Variants of a minibinder against a Mesotoga G39P domain-containing protein

The surface covered by this 70-residue helical minibinder had two parts: a patch formed by two helices near the target's N terminus, and a helix near its C terminus bearing leucines, lysines and a phenylalanine. The target was the replicative helicase inhibitor G39P N-terminal domain-containing protein of Mesotoga. All structures and binding effects described here were computed, not measured.

Target sequence: MDRNTFAEGLAVLMMAFPGFTLDRPAAELWYKMLSDISDTAFSAAVHRLVMTTHRAPTIAAIRKAALDETKNSLSAEDAWQIVIEDVHKYGIYDEQFYDDPRLENAKRTIGWQELCDMTGESRRVVRAQFIRAYESYDFKEDDKALNGKKEEVNNELLSKLFGGVLPGERAAEGAVER

Starting binder sequence: MPPSMTLEEAARLFARKRGVSVETALENLREMRRAYQEEGDARLLVRIAAFVADTEDEYWDAFILLMQDD

Structure prediction before any mutation:
Amino acid sequence: MDRNTFAEGLAVLMMAFPGFTLDRPAAELWYKMLSDISDTAFSAAVHRLVMTTHRAPTIAAIRKAALDETKNSLSAEDAWQIVIEDVHKYGIYDEQFYDDPRLENAKRTIGWQELCDMTGESRRVVRAQFIRAYESYDFKEDDKALNGKKEEVNNELLSKLFGGVLPGERAAEGAVER
Amino acid sequence: MPPSMTLEEAARLFARKRGVSVETALENLREMRRAYQEEGDARLLVRIAAFVADTEDEYWDAFILLMQDD
Repeated sequence: MDRNTFAEGLAVLMMAFPGFTLDRPAAELWYKMLSDISDTAFSAAVHRLVMTTHRAPTIAAIRKAALDETKNSLSAEDAWQIVIEDVHKYGIYDEQFYDDPRLENAKRTIGWQELCDMTGESRRVVRAQFIRAYESYDFKEDDKALNGKKEEVNNELLSKLFGGVLPGERAAEGAVER
Repeated sequence: MPPSMTLEEAARLFARKRGVSVETALENLREMRRAYQEEGDARLLVRIAAFVADTEDEYWDAFILLMQDD
């Protein structure tokens, strides 16, 4: 995972669990031991741990949660079967809601009514759309949407600090002039 | 012992790279730290730490500094 992604997740943990902090050597060790985990799996693991545990997690707890997000997550095919079965069972007036954000987002992308109304001919196209939405789910995008107001403030502060050039771009070029 | 990096040291690094006065850099870094403490979004602090740091040690020292209360 990217160093910045780890630092962001670490900040979330330090805010969510009072008294939890890492010094520099510990932050370096934690990043090293978790660095093979994808950005998406790590962000999902942190989010789940913040919502489900009373104590700050260990390296092992984060690693297990991230592997659970990767290894034991529903395949797109299995997710599709769950939704089809629920559409058949419950119908258009009894929309089902899912705790899994990938599954819920893929359902919302298609729409419960369209899932109920698909024909044998349209089913292949709708299935392909569902699988694409499920597999391309971006946990960072959902966090951004939930923090949209903060994102606006942060963008204004970044523009002020960097003269409209974001970190990781050519931030230093404007230093000599206005 | 005190942190390896002070806010003033981070401000000097920022000022040199950004091309602003150290006083302006200090004011901006304090504003960012206050925004983080009030809003809880570390993305700005992470970007600042990445911007000022030339080494991994500097990155983590800057990040930890910016995470601290005034």

Each trial mutated the working design, meaning the best binder so far, and was compared with it.

Trial 1 combined R18E and E31L. Arg18, in binder helix 1, had hydrogen-bonded to the backbone of target Leu161 and touched Phe162, while Glu31, in binder helix 2, had met target Leu157 and formed a salt bridge with Lys160. The variant ranked about the same and was set aside. The new glutamate paired with target Arg170 and the leucine still touched target Leu157, so gains may have offset losses.

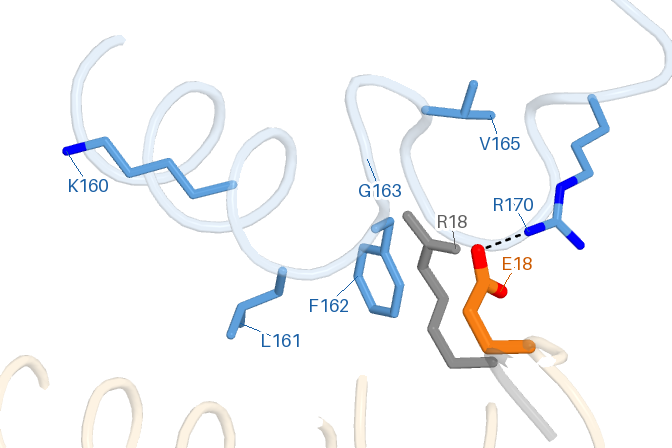
R18E near target Lys160, Leu161, Phe162 and Arg170, with the old side chain gray, the new one orange and target residues blue. Here and below, any dashes link polar atoms that lie close in one sampled model; the text goes by what most predictions agree on, which may be fewer bonds.

Trial 2 introduced D57E and D61K into binder helix 4, where both aspartates had formed salt bridges with target Arg24. The variant was predicted to bind far worse and was discarded. It could not be placed reliably on the target. A lysine facing the arginine was a plausible cause, although the mutations were not separated.

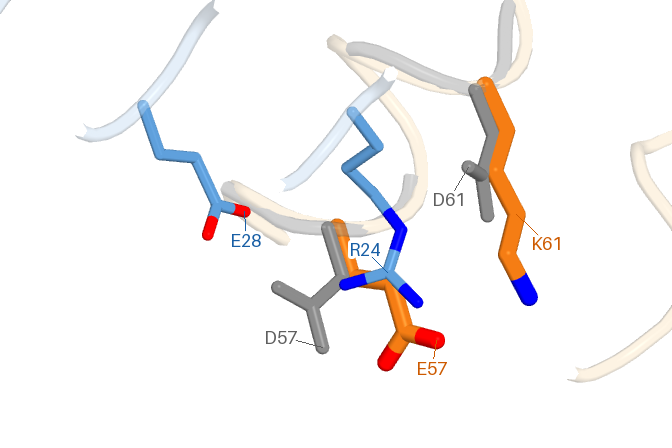
D57E and D61K overlaid on the working design's pose, beside target Arg24 and Glu28.

Trial 3 made I64F in helix 4, where the isoleucine had rested against target Asp23 and Arg24. It outperformed the working design in silico by a wide margin and replaced it. The phenylalanine reached target Met14, Leu22 and Ala27 as well as Asp23, suggesting that the ring filled a nonpolar hollow beyond the reach of isoleucine.

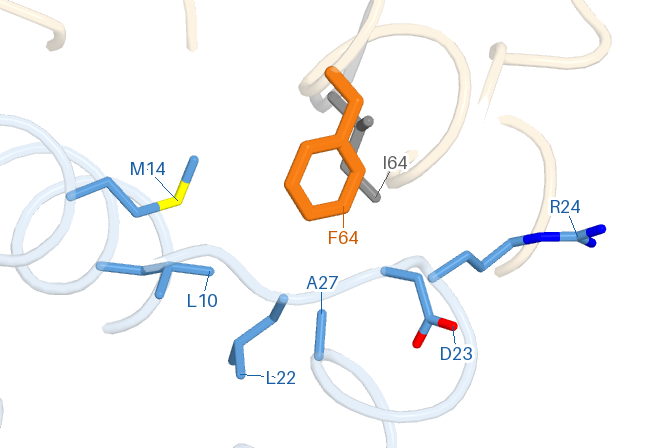
I64F among target Leu10, Met14, Leu22, Asp23, Arg24 and Ala27.

Trial 4 paired N28D in helix 2 with A50S in helix 3. The asparagine had touched target Leu161, and the alanine had only grazed target Asn4. This variant ranked lower and was dropped. The aspartate gained a salt bridge to target Lys160 and the serine a hydrogen bond to target Asn4, but these bonds may not have repaid the cost of removing water from polar groups.

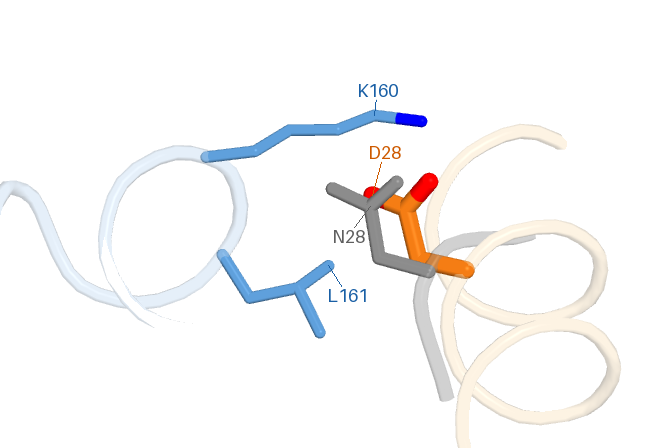
N28D beside target Lys160 and Leu161.

In trial 5, A50L alone replaced the same alanine next to target Asn4. The mutation was predicted to destabilize the complex severely and was not kept. No dependable binding arrangement emerged. Together with the serine variant, this suggested little room for a side chain larger than alanine.

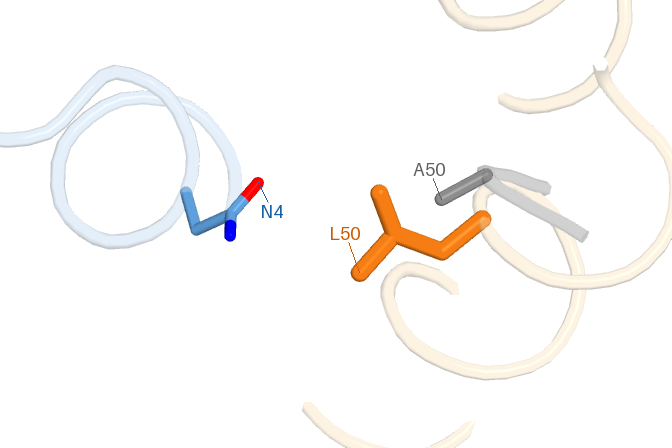
A50L beside target Asn4.

Trial 6 changed two loop residues with M1S and D41N. The methionine had touched target Asp23, while the aspartate had lain against target Lys150 and hydrogen-bonded to Asn154. The pair ranked higher and was carried forward. Binder Ser1 made no lasting contact, and binder Asn41 kept the hydrogen bond. Removing a negative charge near target Glu151 may have helped, but neither mutation could be credited alone.

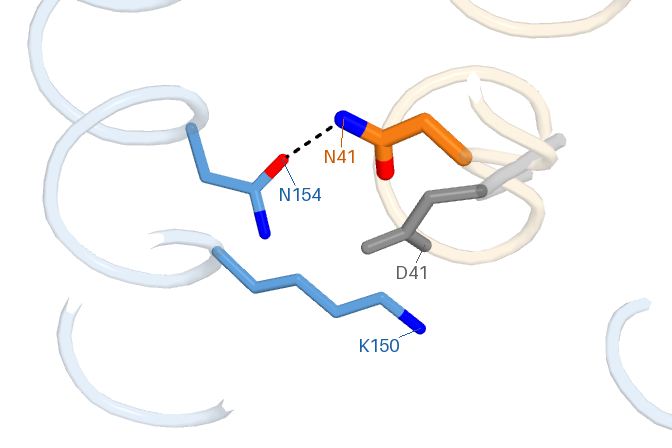
D41N with target Lys150 and Asn154.

Trial 7 tested E39W in helix 2, where the glutamate had brushed target Val153. Predicted binding was essentially unchanged, and the glutamate stayed. The tryptophan lay against target Lys149 and Val153, but binder Ile48 lost contact with target Phe162, possibly cancelling any benefit.

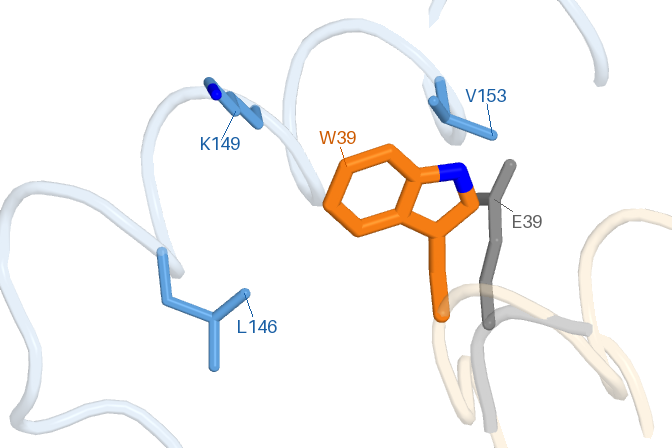
E39W near target Leu146, Lys149 and Val153.

Trial 8 combined E31Q and V46L. Binder Glu31 had paired with target Lys160, and Val46, in binder helix 3, had nestled among target Asn4, Ala7 and Glu8. The variant ranked far worse and was rejected. Its position on the target was uncertain. Because the loss of that salt bridge had been tolerated in trial 1, crowding by leucine seemed the likelier cause, though this was not isolated.

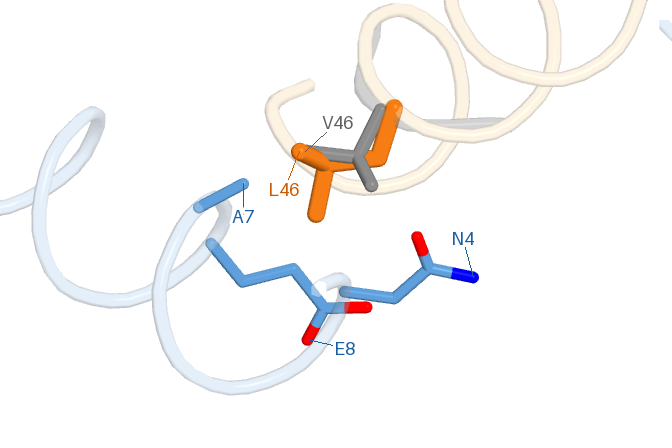
V46L overlaid on the working design's pose, with target Asn4, Ala7 and Glu8.

Trial 9 placed M32Y in helix 2, at a methionine touching target Leu161. The ranking hardly moved, so the working design stood. Tyrosine met the same leucine, and its ring apparently added nothing useful.

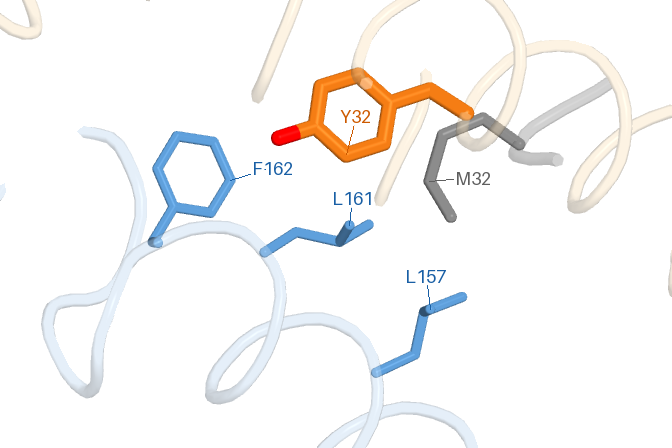
M32Y near target Leu157, Leu161 and Phe162.

Trial 10 made D57W, replacing an aspartate that then sat close to the similarly charged target Glu28. The variant underperformed in silico and was set aside. The tryptophan leaned on target Arg24, and binder Arg18 lost a hydrogen bond to the backbone of target Phe162. A negative charge near the target arginine may have been worth more than relief from repulsion.

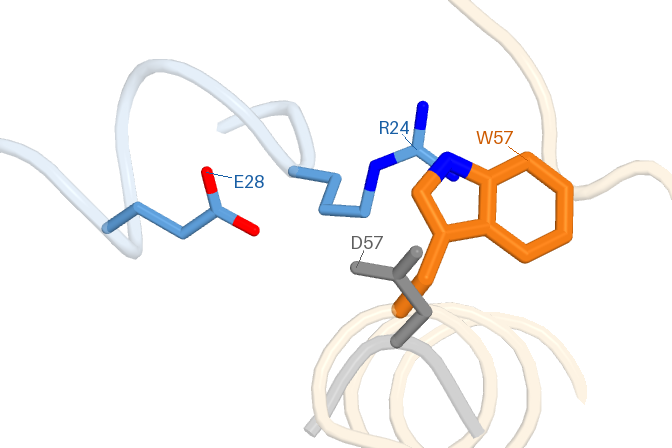
D57W with target Arg24 and Glu28.

Trial 11 joined I48T in helix 3 with Y59F in helix 4. The isoleucine had contacted target Leu161 and Phe162, while the tyrosine had covered target Arg3 and Ala7 and hydrogen-bonded to Asn4. This variant was predicted to bind better and became the working design. The threonine made only glancing contact, and the phenylalanine kept the ring's packing without the hydrogen bond. Elsewhere, binder Glu39 met target Lys150, binder Ala42 met target Ala11, and binder Asp57 regained its salt bridge to target Arg24. A small shift in seating may explain the gain, which belonged to the pair.

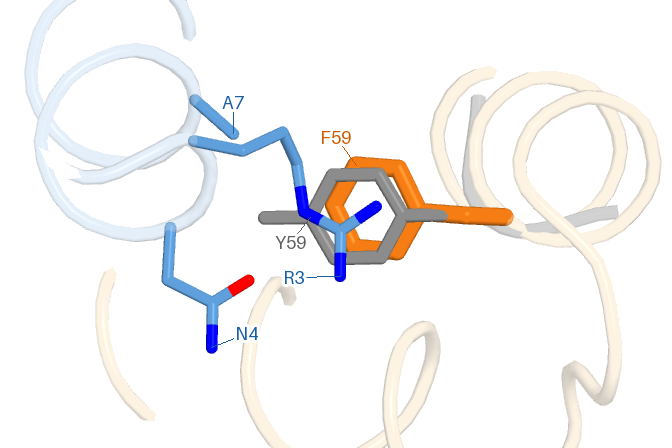
Y59F with target Arg3, Asn4 and Ala7.

Trial 12 introduced M67W in helix 4, where methionine had lain on target Ala11 and Met14. It ranked worse and was not retained. Tryptophan touched target Met14 and Thr21 but left Ala11, and binder Glu31, Ala42 and Leu44 also lost contacts. The rigid ring may have displaced the binder where flexible methionine had fitted.

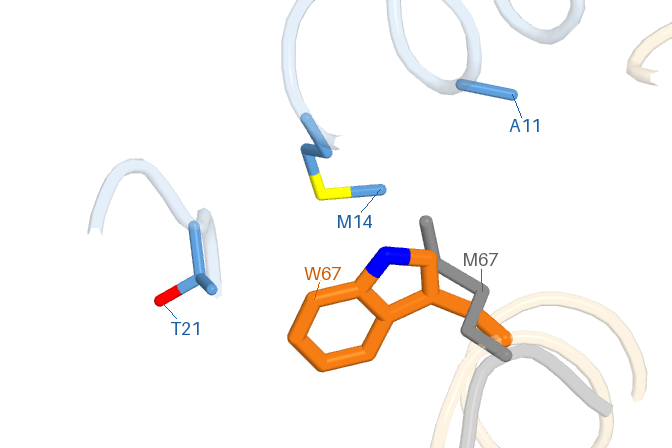
M67W near target Ala11, Met14 and Thr21.

Trial 13 combined Q37R and F64Y. The glutamine, in helix 2, had scarcely reached target Met15, and the phenylalanine had contacted target Leu22, Asp23, Arg24 and Ala27. The variant ranked roughly level and was not adopted. The arginine remained peripheral. The tyrosine hydrogen-bonded to the backbone of target Leu22 and Asp23 but lost Ala27, perhaps an even exchange.

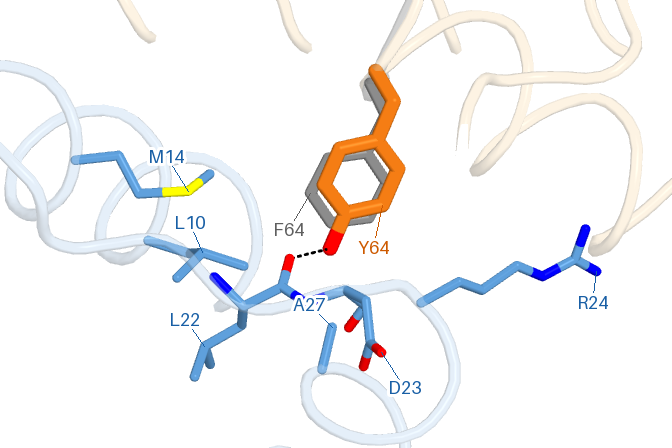
F64Y among target Leu10, Met14, Leu22, Asp23, Arg24 and Ala27.

Trial 14 repeated Q37R, beside target Met15, together with F63S in helix 4. Binder Phe63 had spanned target Ala7, Leu10, Ala11 and Met14. The pair was predicted to destabilize the complex and was dropped. Serine held none of these contacts. Since Q37R had been tolerated in trial 13, loss of the ring from this hydrophobic patch was the probable cause.

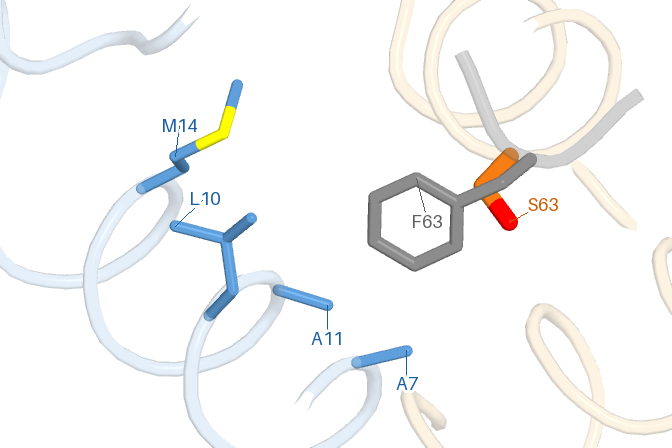
F63S with target Ala7, Leu10, Ala11 and Met14.

Trial 15 made E31D and E39Q in helix 2. The first glutamate had touched target Leu157 and paired with Lys160, and the second had rested on target Lys150. Predicted binding was comparable, and neither mutation was kept. The aspartate preserved the salt bridge without reaching target Leu157, and the glutamine still met target Lys150, suggesting that both positions were permissive.

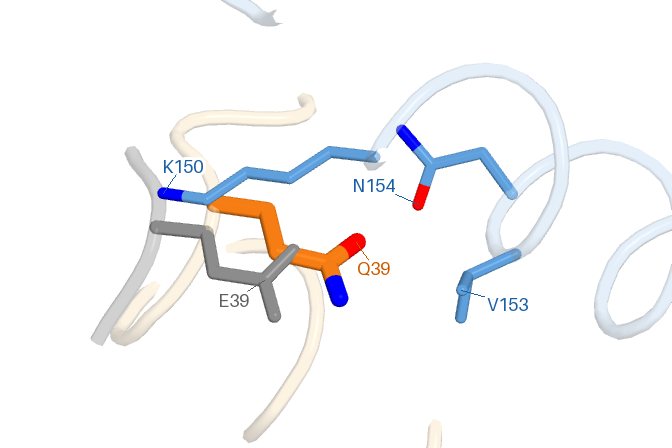
E39Q near target Lys150, Val153 and Asn154.

The best design overall came from trial 11 and carried M1S, D41N, I48T, Y59F and I64F. It ranked far better than the start, and its interface was predicted with confidence.

Final binder sequence: SPPSMTLEEAARLFARKRGVSVETALENLREMRRAYQEEGNARLLVRTAAFVADTEDEFWDAFFLLMQDD

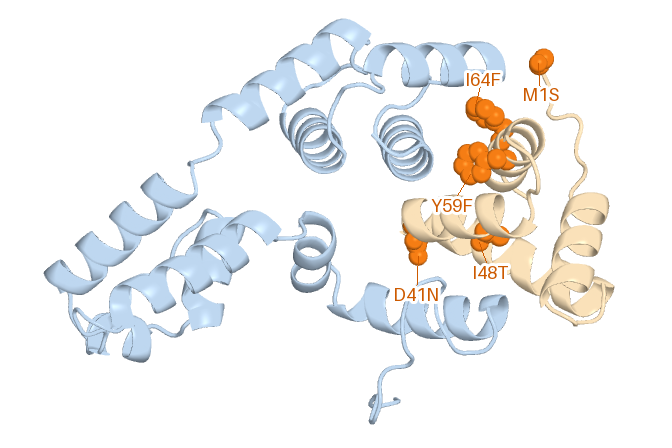
The final complex, with the target pale blue, the binder pale orange and the side chains that differ from the start as orange spheres.

Overall, the predictions favored a binder whose helix 4 presented aromatic rings at positions 59, 60, 63 and 64, plus a flexible Met67, to the target's N-terminal patch. The evidence was clearest at position 64, whereas the role of binder Trp60 rested on contacts alone. Acidic binder residues bordered this face, with Glu56 meeting target Arg3, and Asp57 and Asp61 meeting target Arg24. Binder Phe14, Arg18, Leu44 and Phe51 covered the region around target Leu161 and Phe162, and a neutral binder Asn41 hydrogen-bonded to target Asn154. Binder positions 31, 32, 37 and 39 tolerated some substitutions without gain. The predictions argued against extra bulk at binder positions 50 and 67 and tryptophan at 57. Less directly, paired mutations argued against enlarging the binder's Val46, placing a positive charge at 61 or removing the ring at 63.